User: What surface of this Prevotellaceae thioesterase family protein does the minibinder cover?

Target: MRKLINPWIGKDGYDCFGCNPENPIGLHMEFYEDGDYIISFLRPQEHLQGWVNTVHGGILSTIIDEIAGWTVSRKLQTTGVTSRLEVNYRHPVAVTEQQLTVRARIREMKRNLAFIDATIENSRGETCVEGTAVYFTFGPDKAREMGFTRCDAVDEQLLSM

Starting binder: DDEEEIEFLMIEIRVIAYVLLWEGSYDEELMKLMFEDLEELIEEAEESGDVDEEEFEEVMELVMEVLEMYEANR

Folding the sequences together gives this model.
Amino acid sequence: MRKLINPWIGKDGYDCFGCNPENPIGLHMEFYEDGDYIISFLRPQEHLQGWVNTVHGGILSTIIDEIAGWTVSRKLQTTGVTSRLEVNYRHPVAVTEQQLTVRARIREMKRNLAFIDATIENSRGETCVEGTAVYFTFGPDKAREMGFTRCDAVDEQLLSM
Amino acid sequence: DDEEEIEFLMIEIRVIAYVLLWEGSYDEELMKLMFEDLEELIEEAEESGDVDEEEFEEVMELVMEVLEMYEANR
Repeated sequence: MRKLINPWIGKDGYDCFGCNPENPIGLHMEFYEDGDYIISFLRPQEHLQGWVNTVHGGILSTIIDEIAGWTVSRKLQTTGVTSRLEVNYRHPVAVTEQQLTVRARIREMKRNLAFIDATIENSRGETCVEGTAVYFTFGPDKAREMGFTRCDAVDEQLLSM
Repeated sequence: DDEEEIEFLMIEIRVIAYVLLWEGSYDEELMKLMFEDLEELIEEAEESGDVDEEEFEEVMELVMEVLEMYEANR
């Protein structure tokens, strides 16, 4: 399992709620690659609640959306935009949960649309959330104009020096 | 199948139109590249002849809003 480098760090205007480590109210997500999967680990906090002691469903949807975007960045080396997000809430997630494991992979491509399946598991191995994102992907010239360079793993940068 | 392909084409048109409405996050070159893509996709949709007319009209209303914004900001 390899840790991914955030390609947006230091870019002007970048303050993503999902992955910017300096967003004061953000999720501060970090990402890893393991085979076909992109993976993230989270410990929720009490300020993320919807119902008392329960992580807001909208936050869980944001987590799915964010890992979908990182899956595009890493696997397709481009930027994109979510066009549709379907989320099925199977088991509540307590704000006191010690660790959530988020996994995503590209299921298929249709035209420039990536269909990305993702799940959130709690520390007991229960699948709490299942999602599918339909993600529109840009060509490389547009991704460059949007400020995207590339999404590398930490060990790849060391080897390519 | 052809119905699925047209559905995906319309999704792409809606997304590009949506992106072109982003405030303060685009530059002139990106706008130009996206308008070119949008025009090509619209031509493809028109040439297919199989697009649902009500859906196409809804999308074209969004596209017209984008074009009006672009002309106002040039």

Advisor: It covers a patch of strands and loops, with a helix at one edge. The target presents hydrophobic V81, L113, F115, F136 and F138, polar S83 and N112, and positively charged R84, K110, R111 and K142. The binder's first helix lies across the strands, while its second reaches the target's K142, E145 and M146. All structures and binding effects here are computed, not measured.

User: What does the first trial, I11→Q/D27→K, do?

Advisor: It is predicted to impair binding. Binder I11 packs against target R84 and L113; glutamine keeps L113 and hydrogen-bonds to S83, but leaves R84, as does the binder's E7. K27 removes a like-charge pairing with target E145 yet hardly reaches it. Either mutation could be responsible, and neither is kept.

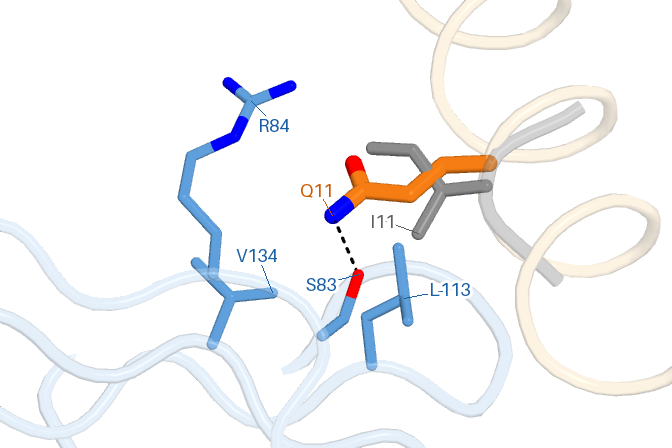
I11→Q near target S83, R84, L113 and V134, with the old side chain gray, the new one orange and target residues blue. In every panel, a dashed line is a polar contact in that particular model; the text follows the consensus of the predictions, so the two can differ.

User: And D37→F, in the second helix?

Advisor: This mutation is predicted to improve binding. Aspartate's salt bridge to target K142 disappears, and phenylalanine only grazes R111, N112 and F136. The benefit may be indirect: binder E23 and D27 now pair with K142, and E12 gains a hydrogen bond to N112. This becomes the best design so far.

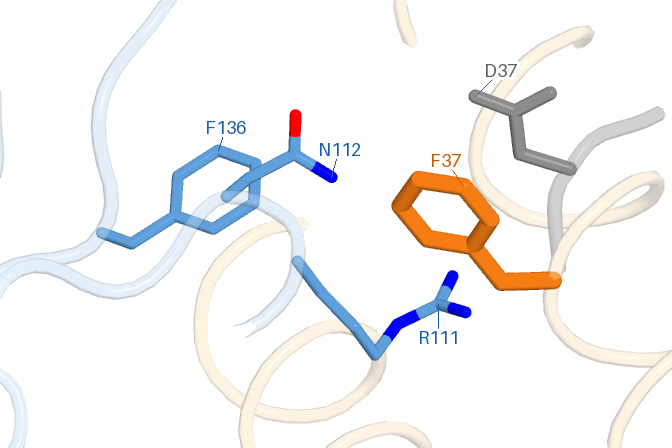
D37→F near target R111, N112 and F136, with the old binder laid onto the new pose.

User: What about E23→Q?

Advisor: Predicted binding is essentially unchanged. The salt bridge to target K142 becomes a hydrogen bond, suggesting that a neutral polar partner can serve here. E23 stays.

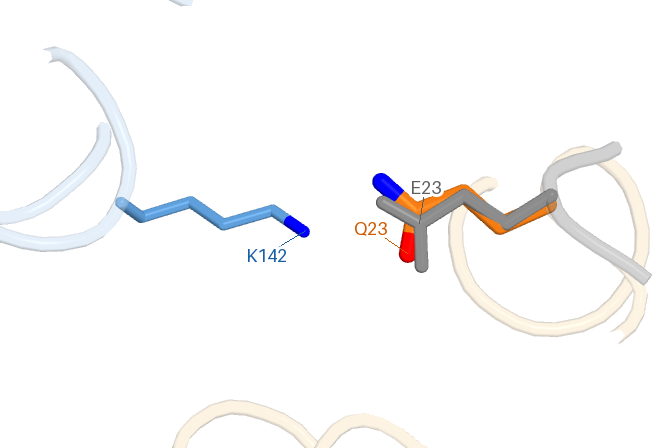
E23→Q beside target K142.

User: How does L33→V fare?

Advisor: It is predicted to diminish binding sharply, though the variant has no reliable pose. Binder L33 only brushes target F136, so its contacts don't explain the drop. Leucine is retained.

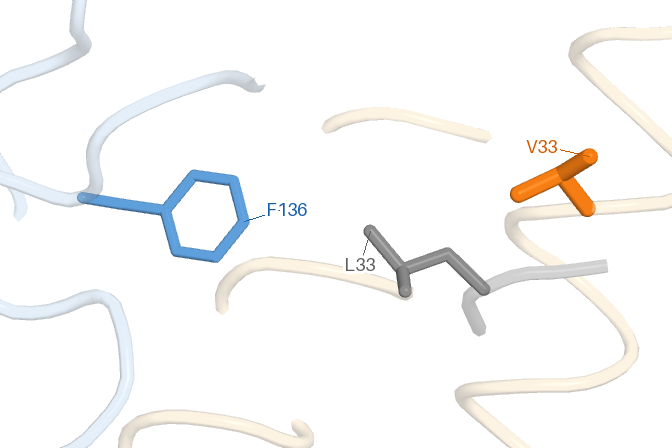
L33→V near target F136, with the variant laid onto the earlier design's pose.

User: What happens with V15→T, in the first helix?

Advisor: Threonine is predicted to boost binding. Valine packs against target V81, S83 and F136. Threonine, similar in shape, keeps F136 and hydrogen-bonds to S83, while binder V19 picks up V81. A hydroxyl plausibly suits this polar spot amid hydrophobic residues. T15 joins F37 in the best design so far.

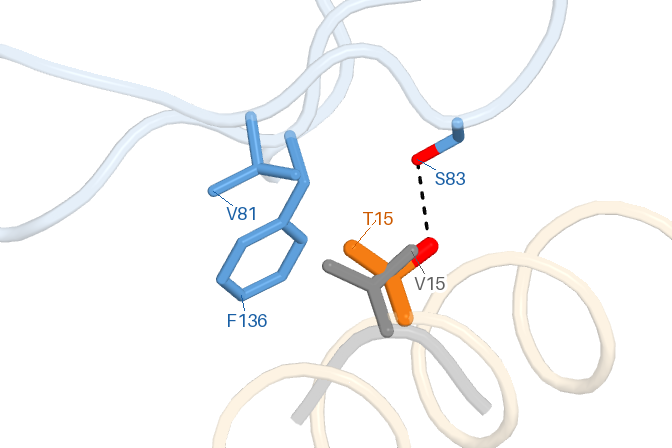
V15→T among target V81, S83 and F136.

User: And V19→F, one turn along?

Advisor: That is predicted to impair binding severely. Valine rests against target V81 and F138, whereas phenylalanine keeps only V81. The binder shifts, losing its salt bridges to R84 and K142 despite gaining one to K110. The ring is probably too bulky, and V19 remains.

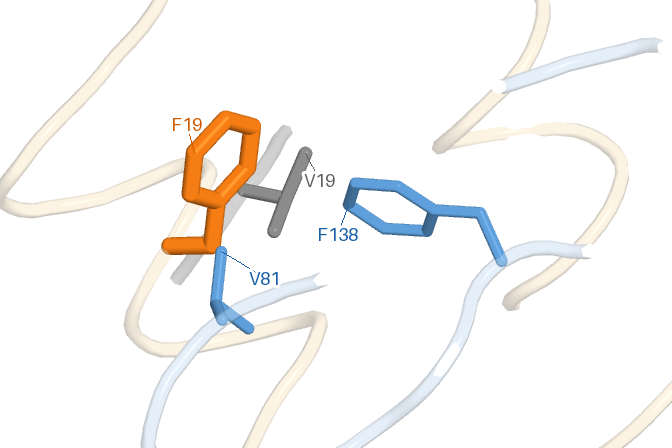
V19→F beside target V81 and F138.

User: What does L30→A do?

Advisor: Alanine is predicted to diminish binding greatly, with the variant's placement uncertain. Binder L30 packs against target F138. A methyl group may be too short to replace it, or may support the binder's helices less well. The mutation is dropped.

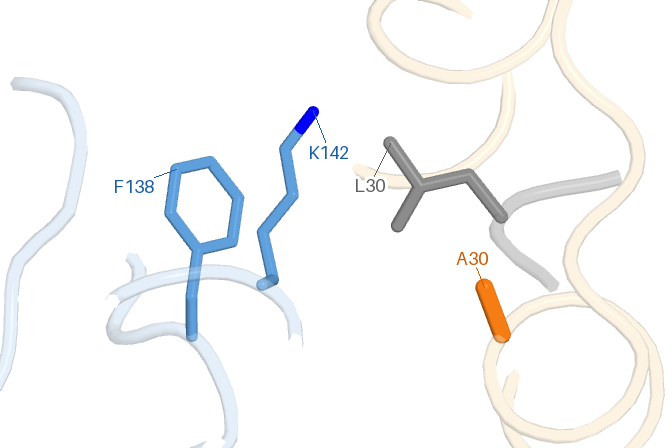
L30→A near target F138 and K142.

User: What about L33→V with T15 now present?

Advisor: Here too it is predicted to impair binding strongly. Leucine's light touch on target F136 gives way to no consistent contact, which seems too little to explain the effect. L33 stays.

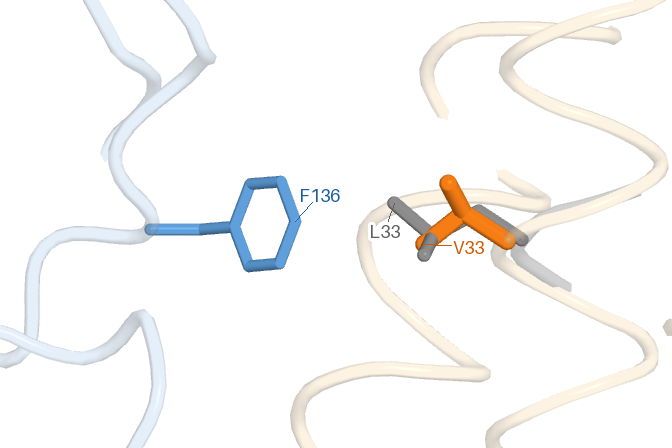
L33→V near target F136.

User: How does E12→S turn out?

Advisor: This trial is predicted to diminish binding substantially. Binder E12 packs against target R111, L113 and F136, forms a salt bridge with R111, and hydrogen-bonds to N112, including its backbone. Serine merely skims L113 and F136, apparently lacking both the reach and the charge. Glutamate is kept.

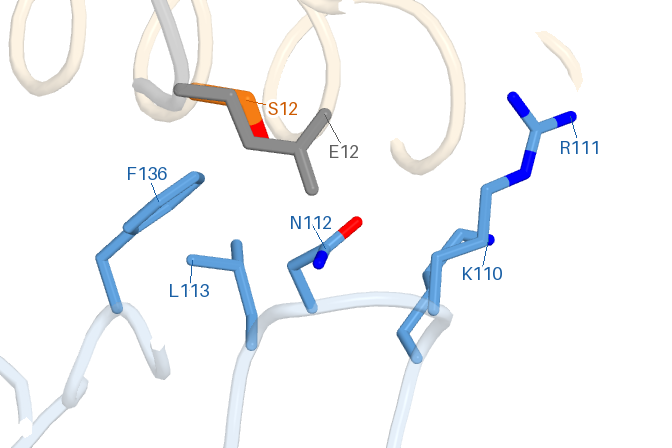
E12→S amid target K110, R111, N112, L113 and F136.

User: And the charge reversal E7→K?

Advisor: It leaves predicted binding about level. Glutamate's salt bridge to target R84 is lost and lysine finds no lasting partner, while binder F37 settles against F136. That bridge seems dispensable, but E7 remains.

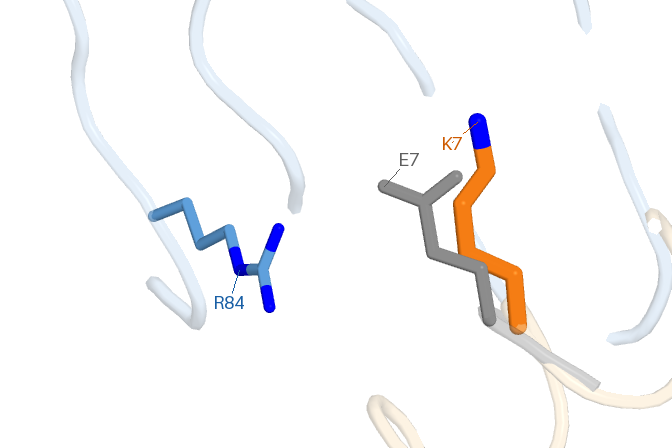
E7→K beside target R84.

User: What comes of F8→L/F37→M?

Advisor: Together they are predicted to improve binding. Leucine preserves phenylalanine's packing against target K110, L113 and F115 and adds R111, while binder E4 gains a salt bridge to K110. M37, like F37, only grazes R111, N112 and F136. Leucine may fit its site better, but neither mutation can be credited alone. Both enter the best design so far.

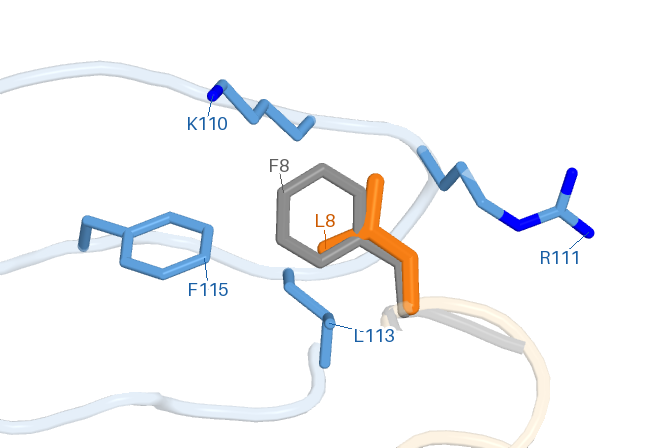
F8→L among target K110, R111, L113 and F115.

User: What about E12→D/E40→R?

Advisor: The pair is predicted to impair binding heavily. Aspartate keeps the salt bridge to target R111 and a hydrogen bond to N112, but loses the backbone bond and the packing on R111. At binder position 40, a salt bridge to R111 becomes a like-charge encounter. Shorter reach and repulsion could both contribute, and neither mutation is adopted.

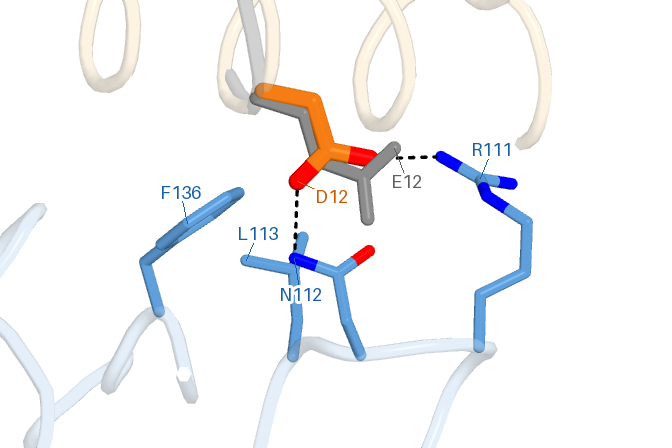
E12→D near target R111, N112, L113 and F136.

User: And L9→R/E23→L?

Advisor: These are predicted to diminish binding markedly. R9 still packs against target R111, as leucine does, but brings positive charge beside it. L23 gives up glutamate's salt bridge to K142, and binder D27 loses its own. The blame can't be divided, and both are discarded.

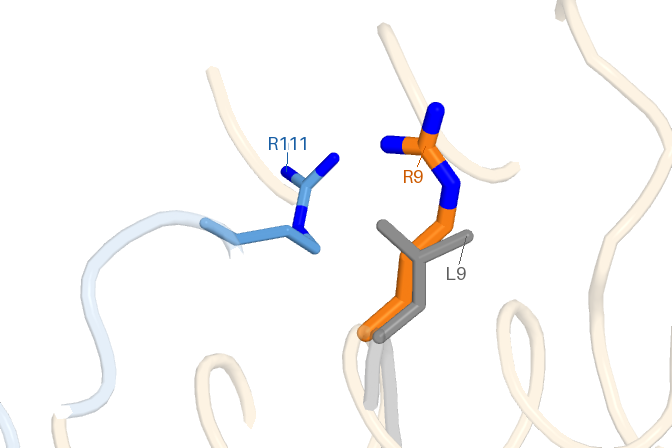
L9→R beside target R111.

User: How does E5→D/I16→F do?

Advisor: This combination is predicted to impair binding considerably. Aspartate loses glutamate's salt bridge to target R111, perhaps by falling short. F16 packs against F136 as isoleucine does, while binder L30 leaves F138. Either lost reach or added bulk might matter, and the best design so far stands.

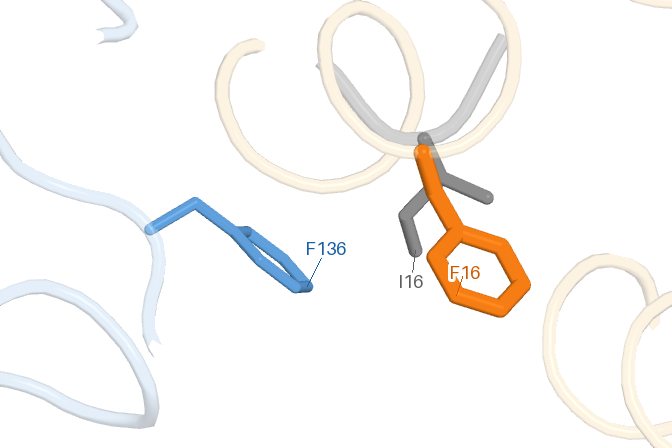
I16→F beside target F136.

User: What happens with L9→Y/V19→F?

Advisor: They are predicted to diminish binding steeply. Tyrosine keeps leucine's packing against target R111 and adds a hydrogen bond. F19 again holds V81 but loses F138, and the binder shifts, giving up contacts with R84 and F115. This echoes V19→F alone, so tyrosine's own effect is unclear. Neither carries forward.

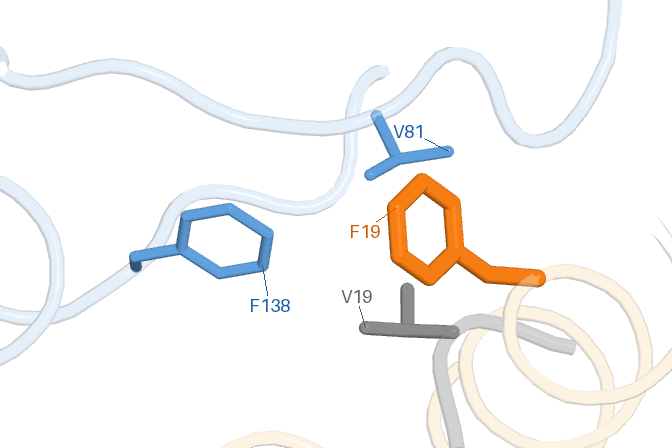
V19→F near target V81 and F138.

User: And L33→V alongside L8 and M37?

Advisor: This time predicted binding hardly changes. The faint contact with target F136 again vanishes, and binder L30 loses F138. The mutation's cost may depend on its surroundings, such as nearby residue 37, though the contacts don't show why. L33 is retained.

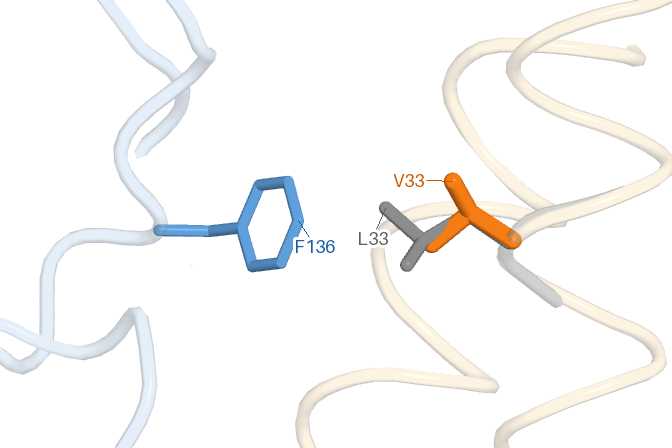
L33→V beside target F136.

User: What about E23→G/E39→K?

Advisor: This trial is predicted to impair binding greatly. Glycine removes the salt bridge to target K142 and may loosen the helix; binder D27 and E40 also lose their bridges to K142 and R111. Position 39 has no regular target contact before or after, although lysine could act indirectly. Both mutations are left out.

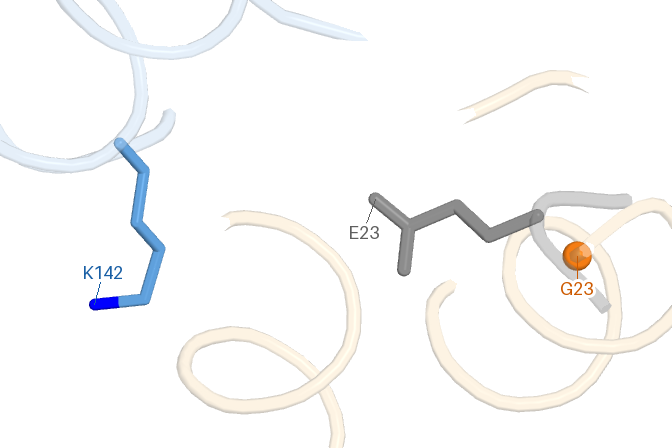
E23→G beside target K142.

User: Which design is best overall?

Advisor: The one carrying F8→L/V15→T/D37→M. It is predicted to improve binding greatly over the start, and its interface is modelled with confidence.

Final binder: DDEEEIELLMIEIRTIAYVLLWEGSYDEELMKLMFEMLEELIEEAEESGDVDEEEFEEVMELVMEVLEMYEANR

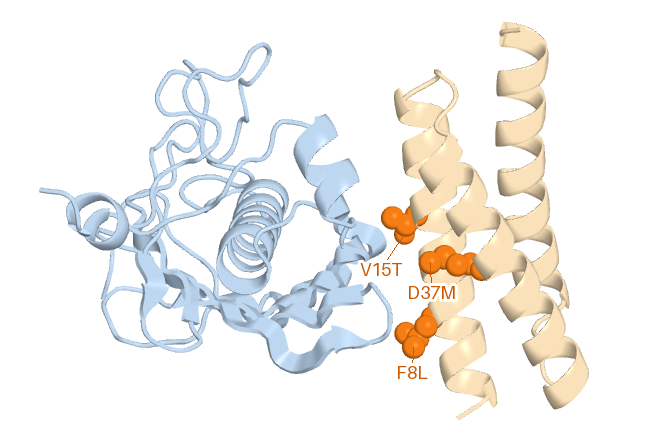
The final complex, with the target pale blue, the binder pale orange and side chains that differ from the start as orange spheres.

User: What does this target want from a binder?

Advisor: The predictions favor a first helix that combines close hydrophobic packing with well-placed polar groups. Binder E12 supplies a long acidic side chain for target R111 and N112, and T15 a hydroxyl for S83. Binder L8, I11, I16 and a compact V19 cover the target's hydrophobic patch, with L30 reaching F138 from the second helix.

Around that core, binder E4, E5 and E40 complement target K110 and R111, while E23 and D27 meet K142. Glutamine serves about as well at 23, and E7's charge appears optional. At 37, the predictions prefer a hydrophobic residue to aspartate.

They argue against an aromatic ring at 19 and against trimming E12 or L30, and valine at 33 is tolerated only in some settings. More tentatively, since the evidence comes from paired mutations, they discourage positive charge near target R111 and removing the polar side chain at binder position 23.